# Designing a minibinder for a NUDIX hydrolase

How does a small helical protein hold a surface that is partly greasy and partly charged? This site, on a NUDIX hydrolase from Alphaproteobacteria, offers strands bearing hydrophobic side chains, bordered by arginines and lysines. A binder must cover the nonpolar parts while leaving the polar groups with partners or water.

The target sequence is: MELVGKSARQYAALPFRRSPDLEILLVTSRETGRWVIPKGWPMKGASPSAAAGREAMEEAGVTGRMAKSPLGAYAYVKFLKSGLGMACKVKVFALEVLDQRADWPEKAQRVTRWFPAGEAAAAVHERSLARIIRKFAKTGGRERGKGKGGGS

The starting binder, 72 residues long, is: MSPLEQLFEALEELVRSSTDQTGEDLRFNFEDFVDEADSRGLLDAEGMAELRAYLPRFDELLAEWRARNAAQ

Folding the sequences together gives this model.
């Protein structure tokens, strides 16, 4: 576990695809059963985005093209089995899913599901994560947001 | 320092260092965490009372943050 100030640091993947509209893959938290994105602790010798990609494979069986720059970050209170909490700050990286394995390490421990992007934003528990998803959906799922319209 | 004090210190740091909606979002998340801890029965009555006492302290933290950021 690595801390940023007094909070713990995590890295997350936002797995997406087009089929044909933008969809987001969510997984259930093992602690609460709530819809979340794959995330985990920093890994020695791995960049933040590489760590996020590994968590996506381990938790949801997906691999593909990981963005190098984060879409954003959010903070949340992690529920511990003791009934105590831990403040966590999570950096989120887009993962364009190109493959999903038939079997993966946490398949039996977590439910995975593809949601239309708006439904994914409504399903996740943390409001700041929902805003990251909505912002990503407005770009049509592009990592950089190339549509520079001047209108409101 | 107790685990609850450590948690609240971490939340204070996140709120005070923010320039956006982080504090407002964390207030909702913290209240939901308190409700979840209660519903699961993982803390005794004394522990739950102590945890709930942090809710008004969080409101004070947000009030202080809003006042500082309104001056900008």
């Amino acid at each position: 576990m690595e801390l940023v100030g007094k909070s713990a640091r995590q890295y997350a993947a936002l797995p997406f695809r087009r089929s044909p509209d933008l969809e987001i893959l969510l997984v259930t938290s093992r602690e609460t059963g709530r819809w979340v994105i794959p995330k985990g602790w920093p890994m020695k010798g791995a960049s933040p985005s590489a760590a996020a990609g590994r968590e996506a494979m381990e938790e949801a069986g997906v691999t593909g093209r990981m963005a190098k720059s984060p879409l954003g970050a959010y903070a949340y209170v992690k529920f511990l089995k003791s009934g105590l909490g831990m403040a966590c700050k999570v950096k989120v990286f887009a993962l364009e899913v190109l493959d999903q394995r038939a079997d993966w390490p946490e398949k039996a421990q977590r439910v995975t599901r593809w949601f239309p992007a708006g439904e994914a934003a409504a399903a996740v528990h943390e409001r700041s994560l929902a805003r990251i998803i909505r912002k990503f959906a407005k770009t049509g799922g592009r990592e950089r947001g190339k549509g520079k319209g001047g209108g409101s | 320092m107790s685990p609850l004090e450590q948690l609240f210190e971490a939340l204070e740091e996140l709120v005070r260092s923010s320039t956006d909606q982080t504090g407002e979002d964390l207030r909702f998340n913290f209240e939901d965490f308190v409700d979840e801890a209660d519903s699961r029965g993982l803390l005794d009555a004394e522990g739950m009372a102590e945890l709930r006492a942090y809710l008004p302290r969080f409101d004070e933290l947000l009030a202080e943050w809003r006042a500082r950021n309104a001056a900008q």

Every structure here is computed, and every outcome comes from comparing predicted interfaces rather than from measurement. Each mutant is built on the best design so far and judged against it.

## E9R

After E9R, how well does this binder bind? Probably about as well as before. Glu9, in the binder's first helix, forms a salt bridge with the target's Lys6. Arginine cannot, and only grazes the target's Gly5, while the binder's Glu13 also lets go of Lys6. These contacts seem to count for little. We keep the starting design.

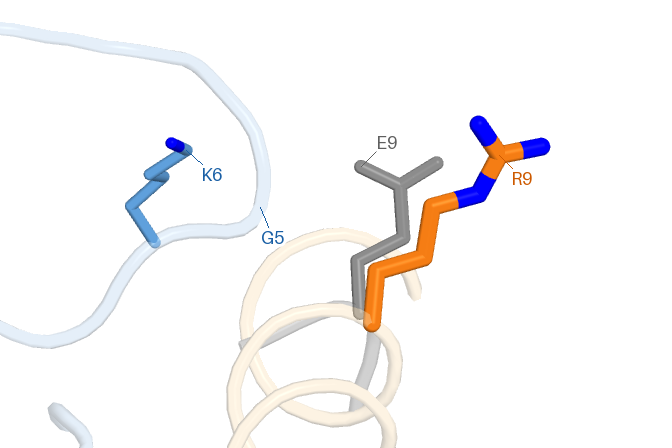
E9R beside the target's Gly5 and Lys6, with the old side chain gray, the new one orange and target residues blue. Each close-up shows one of several predicted models, with close polar atoms joined by dashes; the text follows the consensus of the predictions, so the two can differ.

## L26V

True or false: L26V weakens binding. True, and the predicted loss is large. Leu26, in the binder's second helix, rests against the target's Ala75 and Tyr76. Valine, one carbon shorter, hardly reaches Ala75 and misses Tyr76, which suggests that this spot needs leucine's length. Leu26 stays.

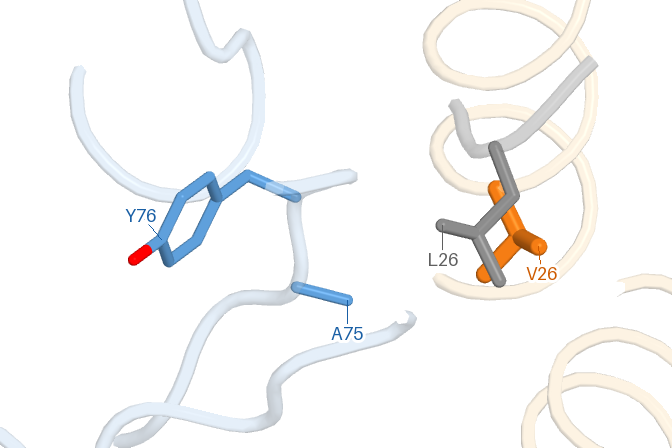
L26V with the target's Ala75 and Tyr76.

## L14Y

Is the L14Y mutant an upgrade or a downgrade? A large downgrade in predicted binding. Leu14, in the first helix, touches the target's Ser7, whereas tyrosine lies against its Ala87 and Lys89. The binder's Ala10 and Glu13 lose contacts with the target's Gly5–Lys6 stretch, so the bulky ring may unseat the helix. We drop the edit.

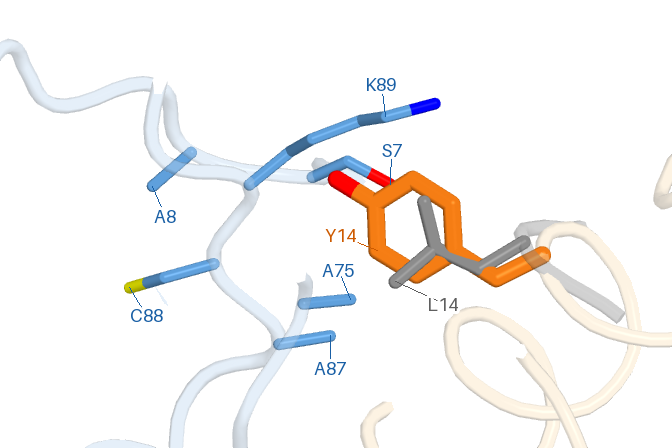
L14Y among the target's Ser7, Ala87, Lys89 and nearby residues.

## Q21I and F28M

Would adopting Q21I with F28M improve our binder? No, it is predicted to be a major setback. Both sit in the second helix. Gln21 hydrogen-bonds to the target's Arg131; isoleucine cannot, and instead meets the target's Ala73, Tyr74, Ala75 and Lys89. Met28 touches the target's Arg127, as phenylalanine does.

The whole binder shifts, and its Leu26 leaves the target's Tyr76. Trading a polar anchor for a greasy side chain could explain this, but we cannot separate the edits. Neither is kept.

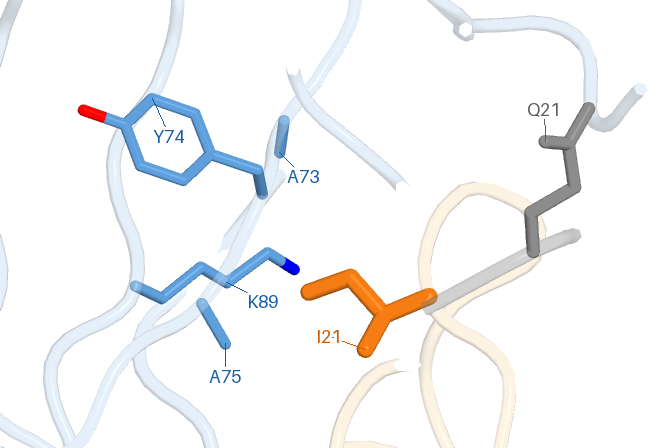
Q21I with the target's Ala73, Tyr74, Ala75 and Lys89, the old binder laid onto the new pose.

## T22D and F28Q

Would the binder bind better or worse after T22D and F28Q? Better, the prediction says. Thr22, in the second helix, has no lasting target contact, but aspartate forms a salt bridge with the target's Arg131. Gln28 keeps phenylalanine's contact with the target's Arg127, although the binder's Asp32 loses its salt bridge to the target's Arg34.

An acid and an amide plausibly suit this arginine-bearing target helix, though neither can take sole credit. The pair becomes the best design so far.

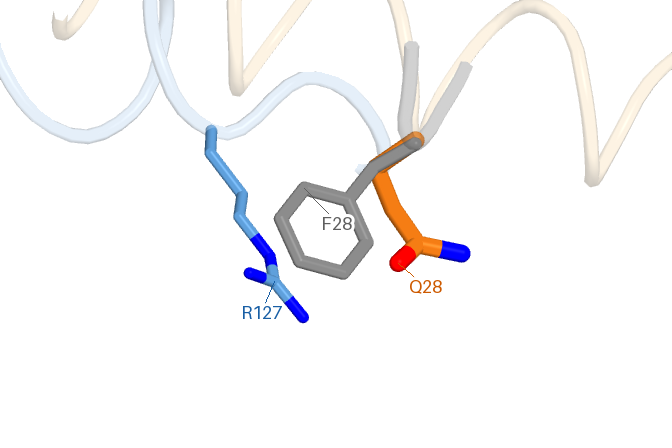
F28Q against the target's Arg127.

## F33I and R40H

With F33I and R40H, would you call the binder stronger or weaker? Much weaker by prediction, with no reliable placement on the target. In the second helix, Phe33 covers the target's Val77, Phe79, Leu84 and Gly85, while Arg40 leans on Phe79 and hydrogen-bonds to the backbone of the target's Glu31. Both replacements have less reach, but without a trustworthy structure we cannot say which matters. Both are discarded.

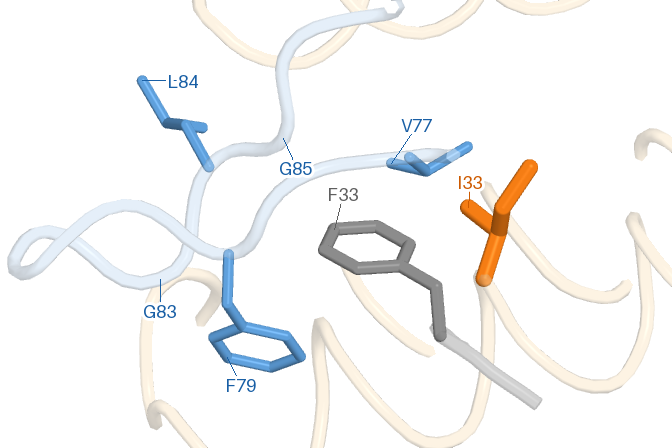
F33I near the target's Val77, Phe79, Gly83, Leu84 and Gly85, the mutant laid onto the earlier design's pose.

## F33Y

How well does the binder bind after F33Y? Probably better than before. Tyrosine covers the same hydrophobic patch as phenylalanine, and its hydroxyl adds hydrogen bonds to the backbone of the target's Gly83 and Gly85. The binder's Leu7 slips off the target's Val77, apparently at little cost.

This edit comes alone, so we can credit it. The likely reason is that tyrosine satisfies backbone polar groups while preserving the ring's fit. Tyr33 joins the best design so far.

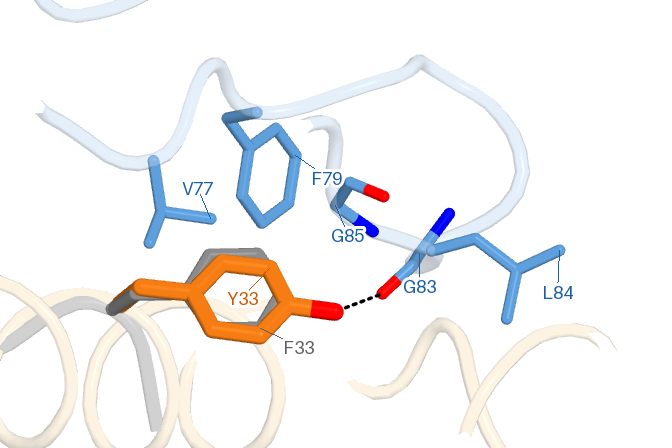
F33Y with the target's Val77, Phe79, Gly83, Leu84 and Gly85.

## L7F and Y33W

True or false: L7F with Y33W makes a weaker binder. True, far weaker in the prediction. Leu7, in the first helix, lies along the target's Gly85, Met86 and Ala87; phenylalanine gives up Ala87 and gains Val77. Trp33 still covers tyrosine's patch but lacks its backbone hydrogen bonds. Those missing bonds or the added bulk at either position may be responsible. We keep Leu7 and Tyr33.

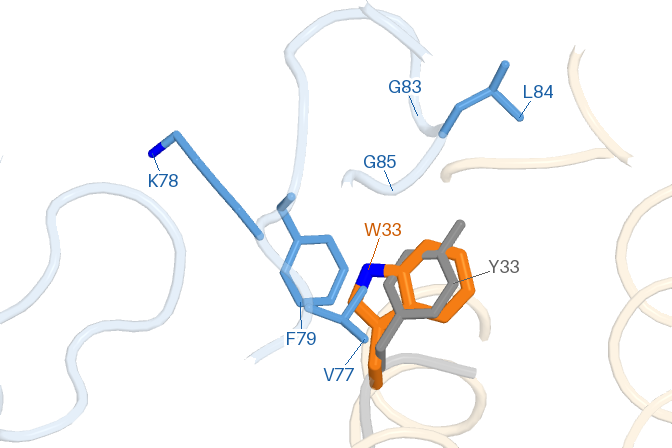
Y33W with the target's Val77, Phe79, Gly83, Leu84, Gly85 and neighboring Lys78.

## D32Q

Is D32Q an upgrade or a downgrade for binding? Neither; it is predicted to be a sideways move. Asp32, in the second helix, touches and hydrogen-bonds to the target's His125. Glutamine bonds to that histidine's backbone, so a polar link survives and the charge appears dispensable. Asp32 remains.

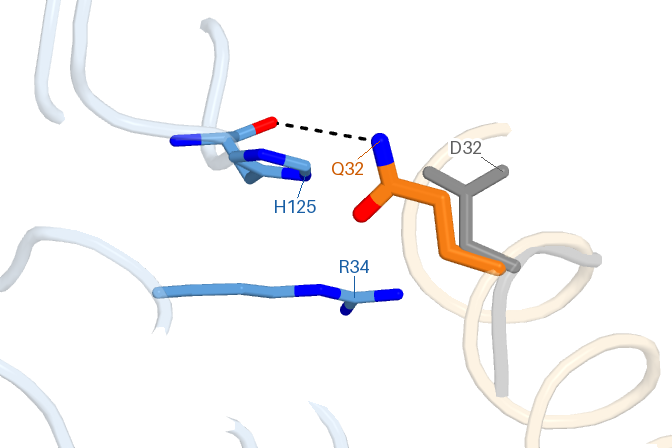
D32Q near the target's Arg34 and His125.

## Y33M

Would switching to Y33M improve the binder? No, the model predicts a setback. Methionine still touches the target's Phe79, Leu84 and Gly85, but loses its Val77 and tyrosine's backbone hydrogen bonds. The binder's Asp25 also loses its salt bridge with the target's Arg131. A flexible hydrophobic chain seems a poor substitute for a ring with a well-placed hydroxyl, and Tyr33 stays.

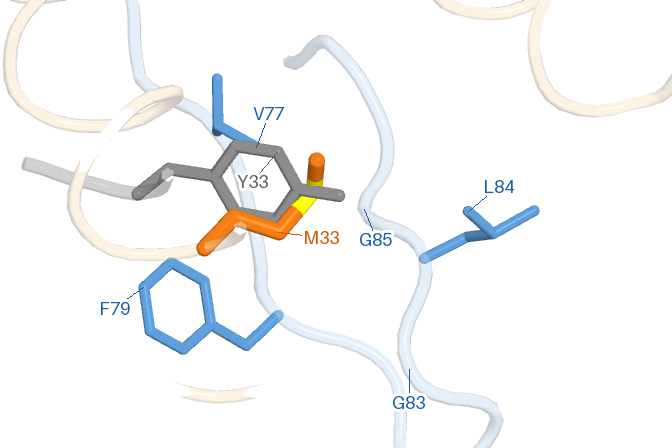
Y33M with the target's Val77, Phe79, Gly83, Leu84 and Gly85.

## L42K and G47Q

Is binding better or worse after L42K and G47Q? It is expected to be better. Leu42, in the loop after the second helix, touches the target's Phe79 and Gly83. Lysine lies along the target's Ser82 and Gly83 and hydrogen-bonds to the backbone of its Lys81. In the third helix, Gly47 has no stable contact, and glutamine only brushes the target's Leu84, which the binder's Leu43 now meets too.

Lysine's long stem and polar tip may suit this target loop, and glutamine may steady the binder's helix, but their shares are unknown. Both enter the best design so far.

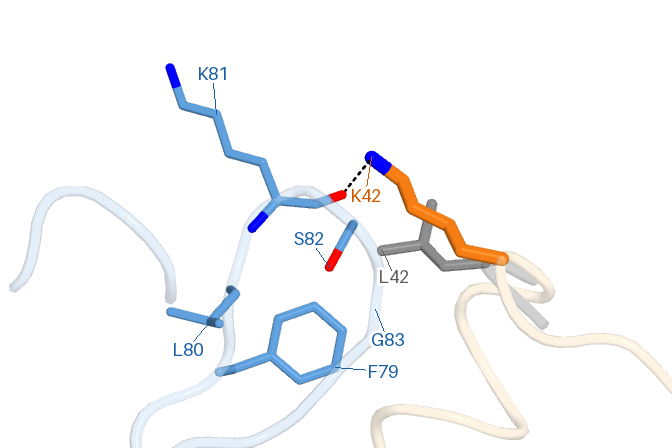
L42K beside the target's Phe79, Leu80, Lys81, Ser82 and Gly83.

## L7V

Would you call the L7V mutant a stronger or weaker binder? Weaker, as modelled. By now Leu7 again reaches the target's Val77, along with its Gly85, Met86 and Ala87. Valine retains only Gly85, and the binder's Leu43 loses the target's Leu84. The shorter side chain probably leaves the strand surface poorly covered, so we keep leucine.

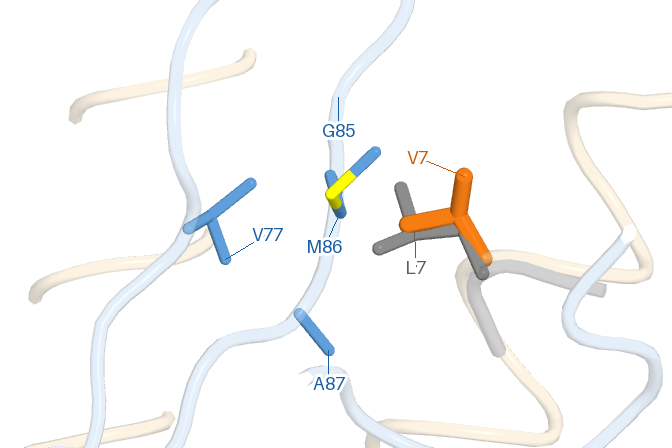
L7V with the target's Val77, Gly85, Met86 and Ala87.

## Q6E

After Q6E, how well does the binder bind? Probably much as before. Neither glutamine nor glutamate at this first-helix position holds a persistent target contact, so the new charge seems to have nothing to act on. The edit is not kept.

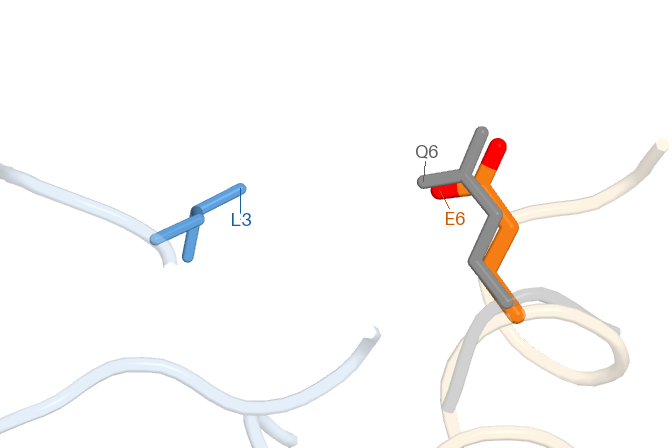
Q6E with the target's Leu3.

## P3L

True or false: P3L weakens binding. False; predicted binding barely shifts. Pro3, at the start of the first helix, touches the target's Leu84, and leucine does the same. Either nonpolar side chain appears adequate, and Pro3 stays.

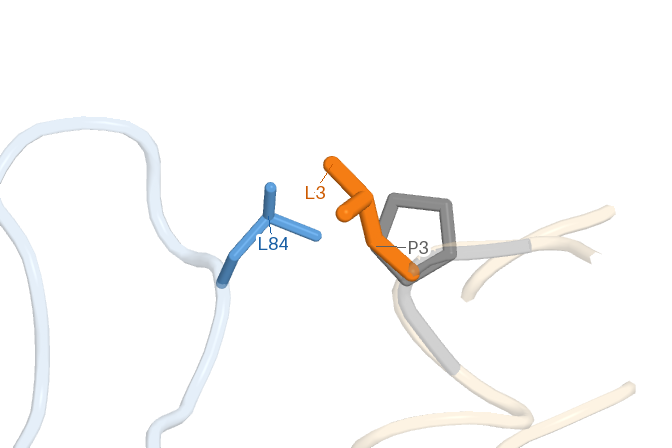
P3L against the target's Leu84.

## Q6E and D44S

Is Q6E combined with D44S an upgrade or a downgrade? Neither, for predicted binding is comparable. The binder's position 6 and its loop position 44 make no sustained target contact before or after. Its Glu9 regains the salt bridge with the target's Lys6 without evident benefit, in keeping with E9R. We carry neither edit forward.

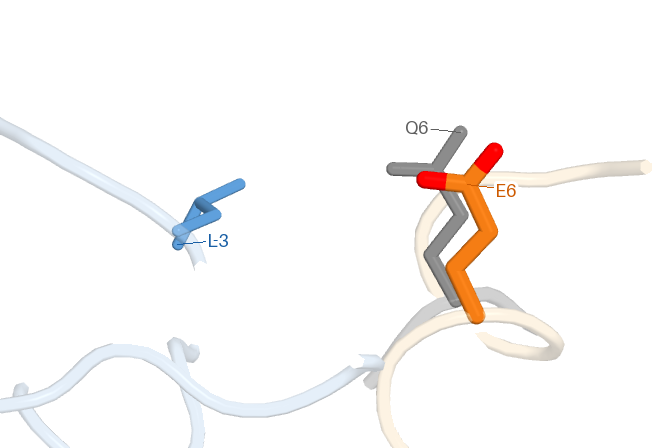
Q6E, from the double mutant, with the target's Leu3.

## Q28M and N29D

Would taking Q28M with N29D improve our binder? No, we expect weaker binding. Met28 touches the target's Arg127, as glutamine does. Next along the second helix, Asn29 rests on the target's Tyr76 and hydrogen-bonds to the backbone of its Val77. Aspartate abandons both for a salt bridge with Arg127, which the binder's Asp32 also engages. Meanwhile the binder's Asp25 loses its hydrogen bond to the backbone of the target's Ser128.

The new salt bridges may not repay the lost backbone bonds, though Met28 could share the blame. Both edits are set aside.

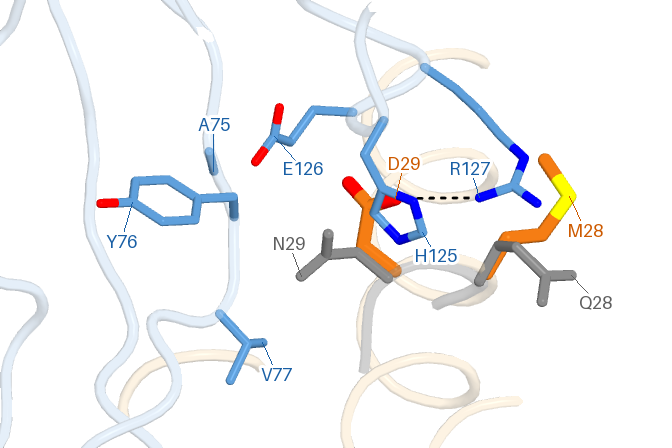
N29D and Q28M with the target's Tyr76, Val77, Arg127 and surrounding residues.

## A10I

Does the binder bind better or worse after A10I? Worse, by this prediction. Ala10, in the first helix, touches the target's Lys6, and isoleucine extends that to the target's Gly5, Ser7 and Ala87. Yet the binder's Leu11, Leu14 and Leu26 lose the target's Ala87, Lys89 and Tyr76, respectively. The larger side chain may act as a wedge, gaining contact locally while lifting its neighbors. Ala10 stays.

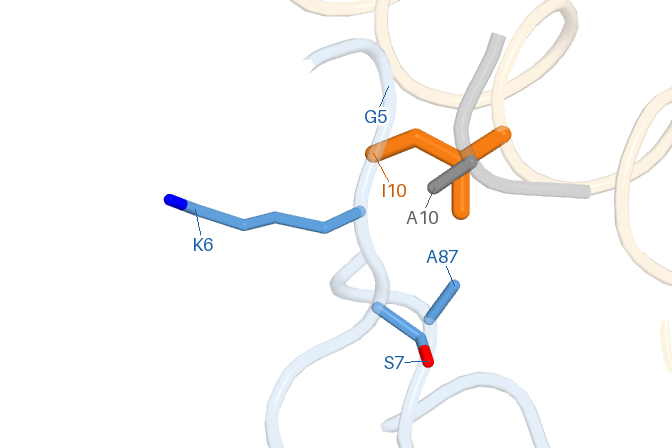
A10I with the target's Gly5, Lys6, Ser7 and Ala87.

## What this target asks of a binder

The best design overall carries T22D, F28Q, F33Y, L42K and G47Q. It is predicted to bind far better than the starting design, with a confidently modelled interface.

Its sequence is: MSPLEQLFEALEELVRSSTDQDGEDLRQNFEDYVDEADSRGKLDAEQMAELRAYLPRFDELLAEWRARNAAQ

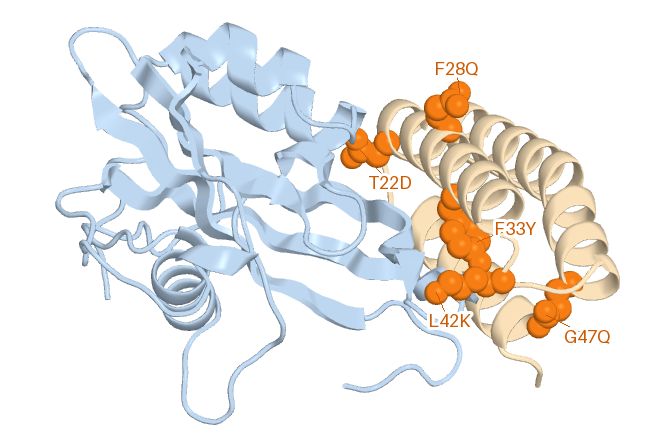
The final complex, with the target pale blue, the binder pale orange and side chains that differ from the start as orange spheres.

On the target's strands, the predictions favor closely fitted hydrophobic side chains. The binder's Leu7, Leu11, Leu14 and Leu26 supply much of this cover. Tyr33 is the clearest preference, with its ring on the patch around the target's Val77 and Phe79 and its hydroxyl bonded to the backbone.

Around that center, they favor polar partners. The binder's Gln21, Asp22 and Asp25 gather at the target's Arg131, and its Gln28 meets the target's Arg127. The binder's Asn29, Arg40 and Lys42 bond to target backbone, while its Glu36 pairs with the target's Arg34. Support for these comes from combined edits or modelled contacts, so it is less direct. Binder positions 3, 6, 9, 32 and 44 tolerate the substitutions tried.

The predictions argue against shortening the binder's Leu7 or Leu26, enlarging its Ala10 or Leu14, replacing its Tyr33, and giving up backbone hydrogen bonds simply to gain salt bridges.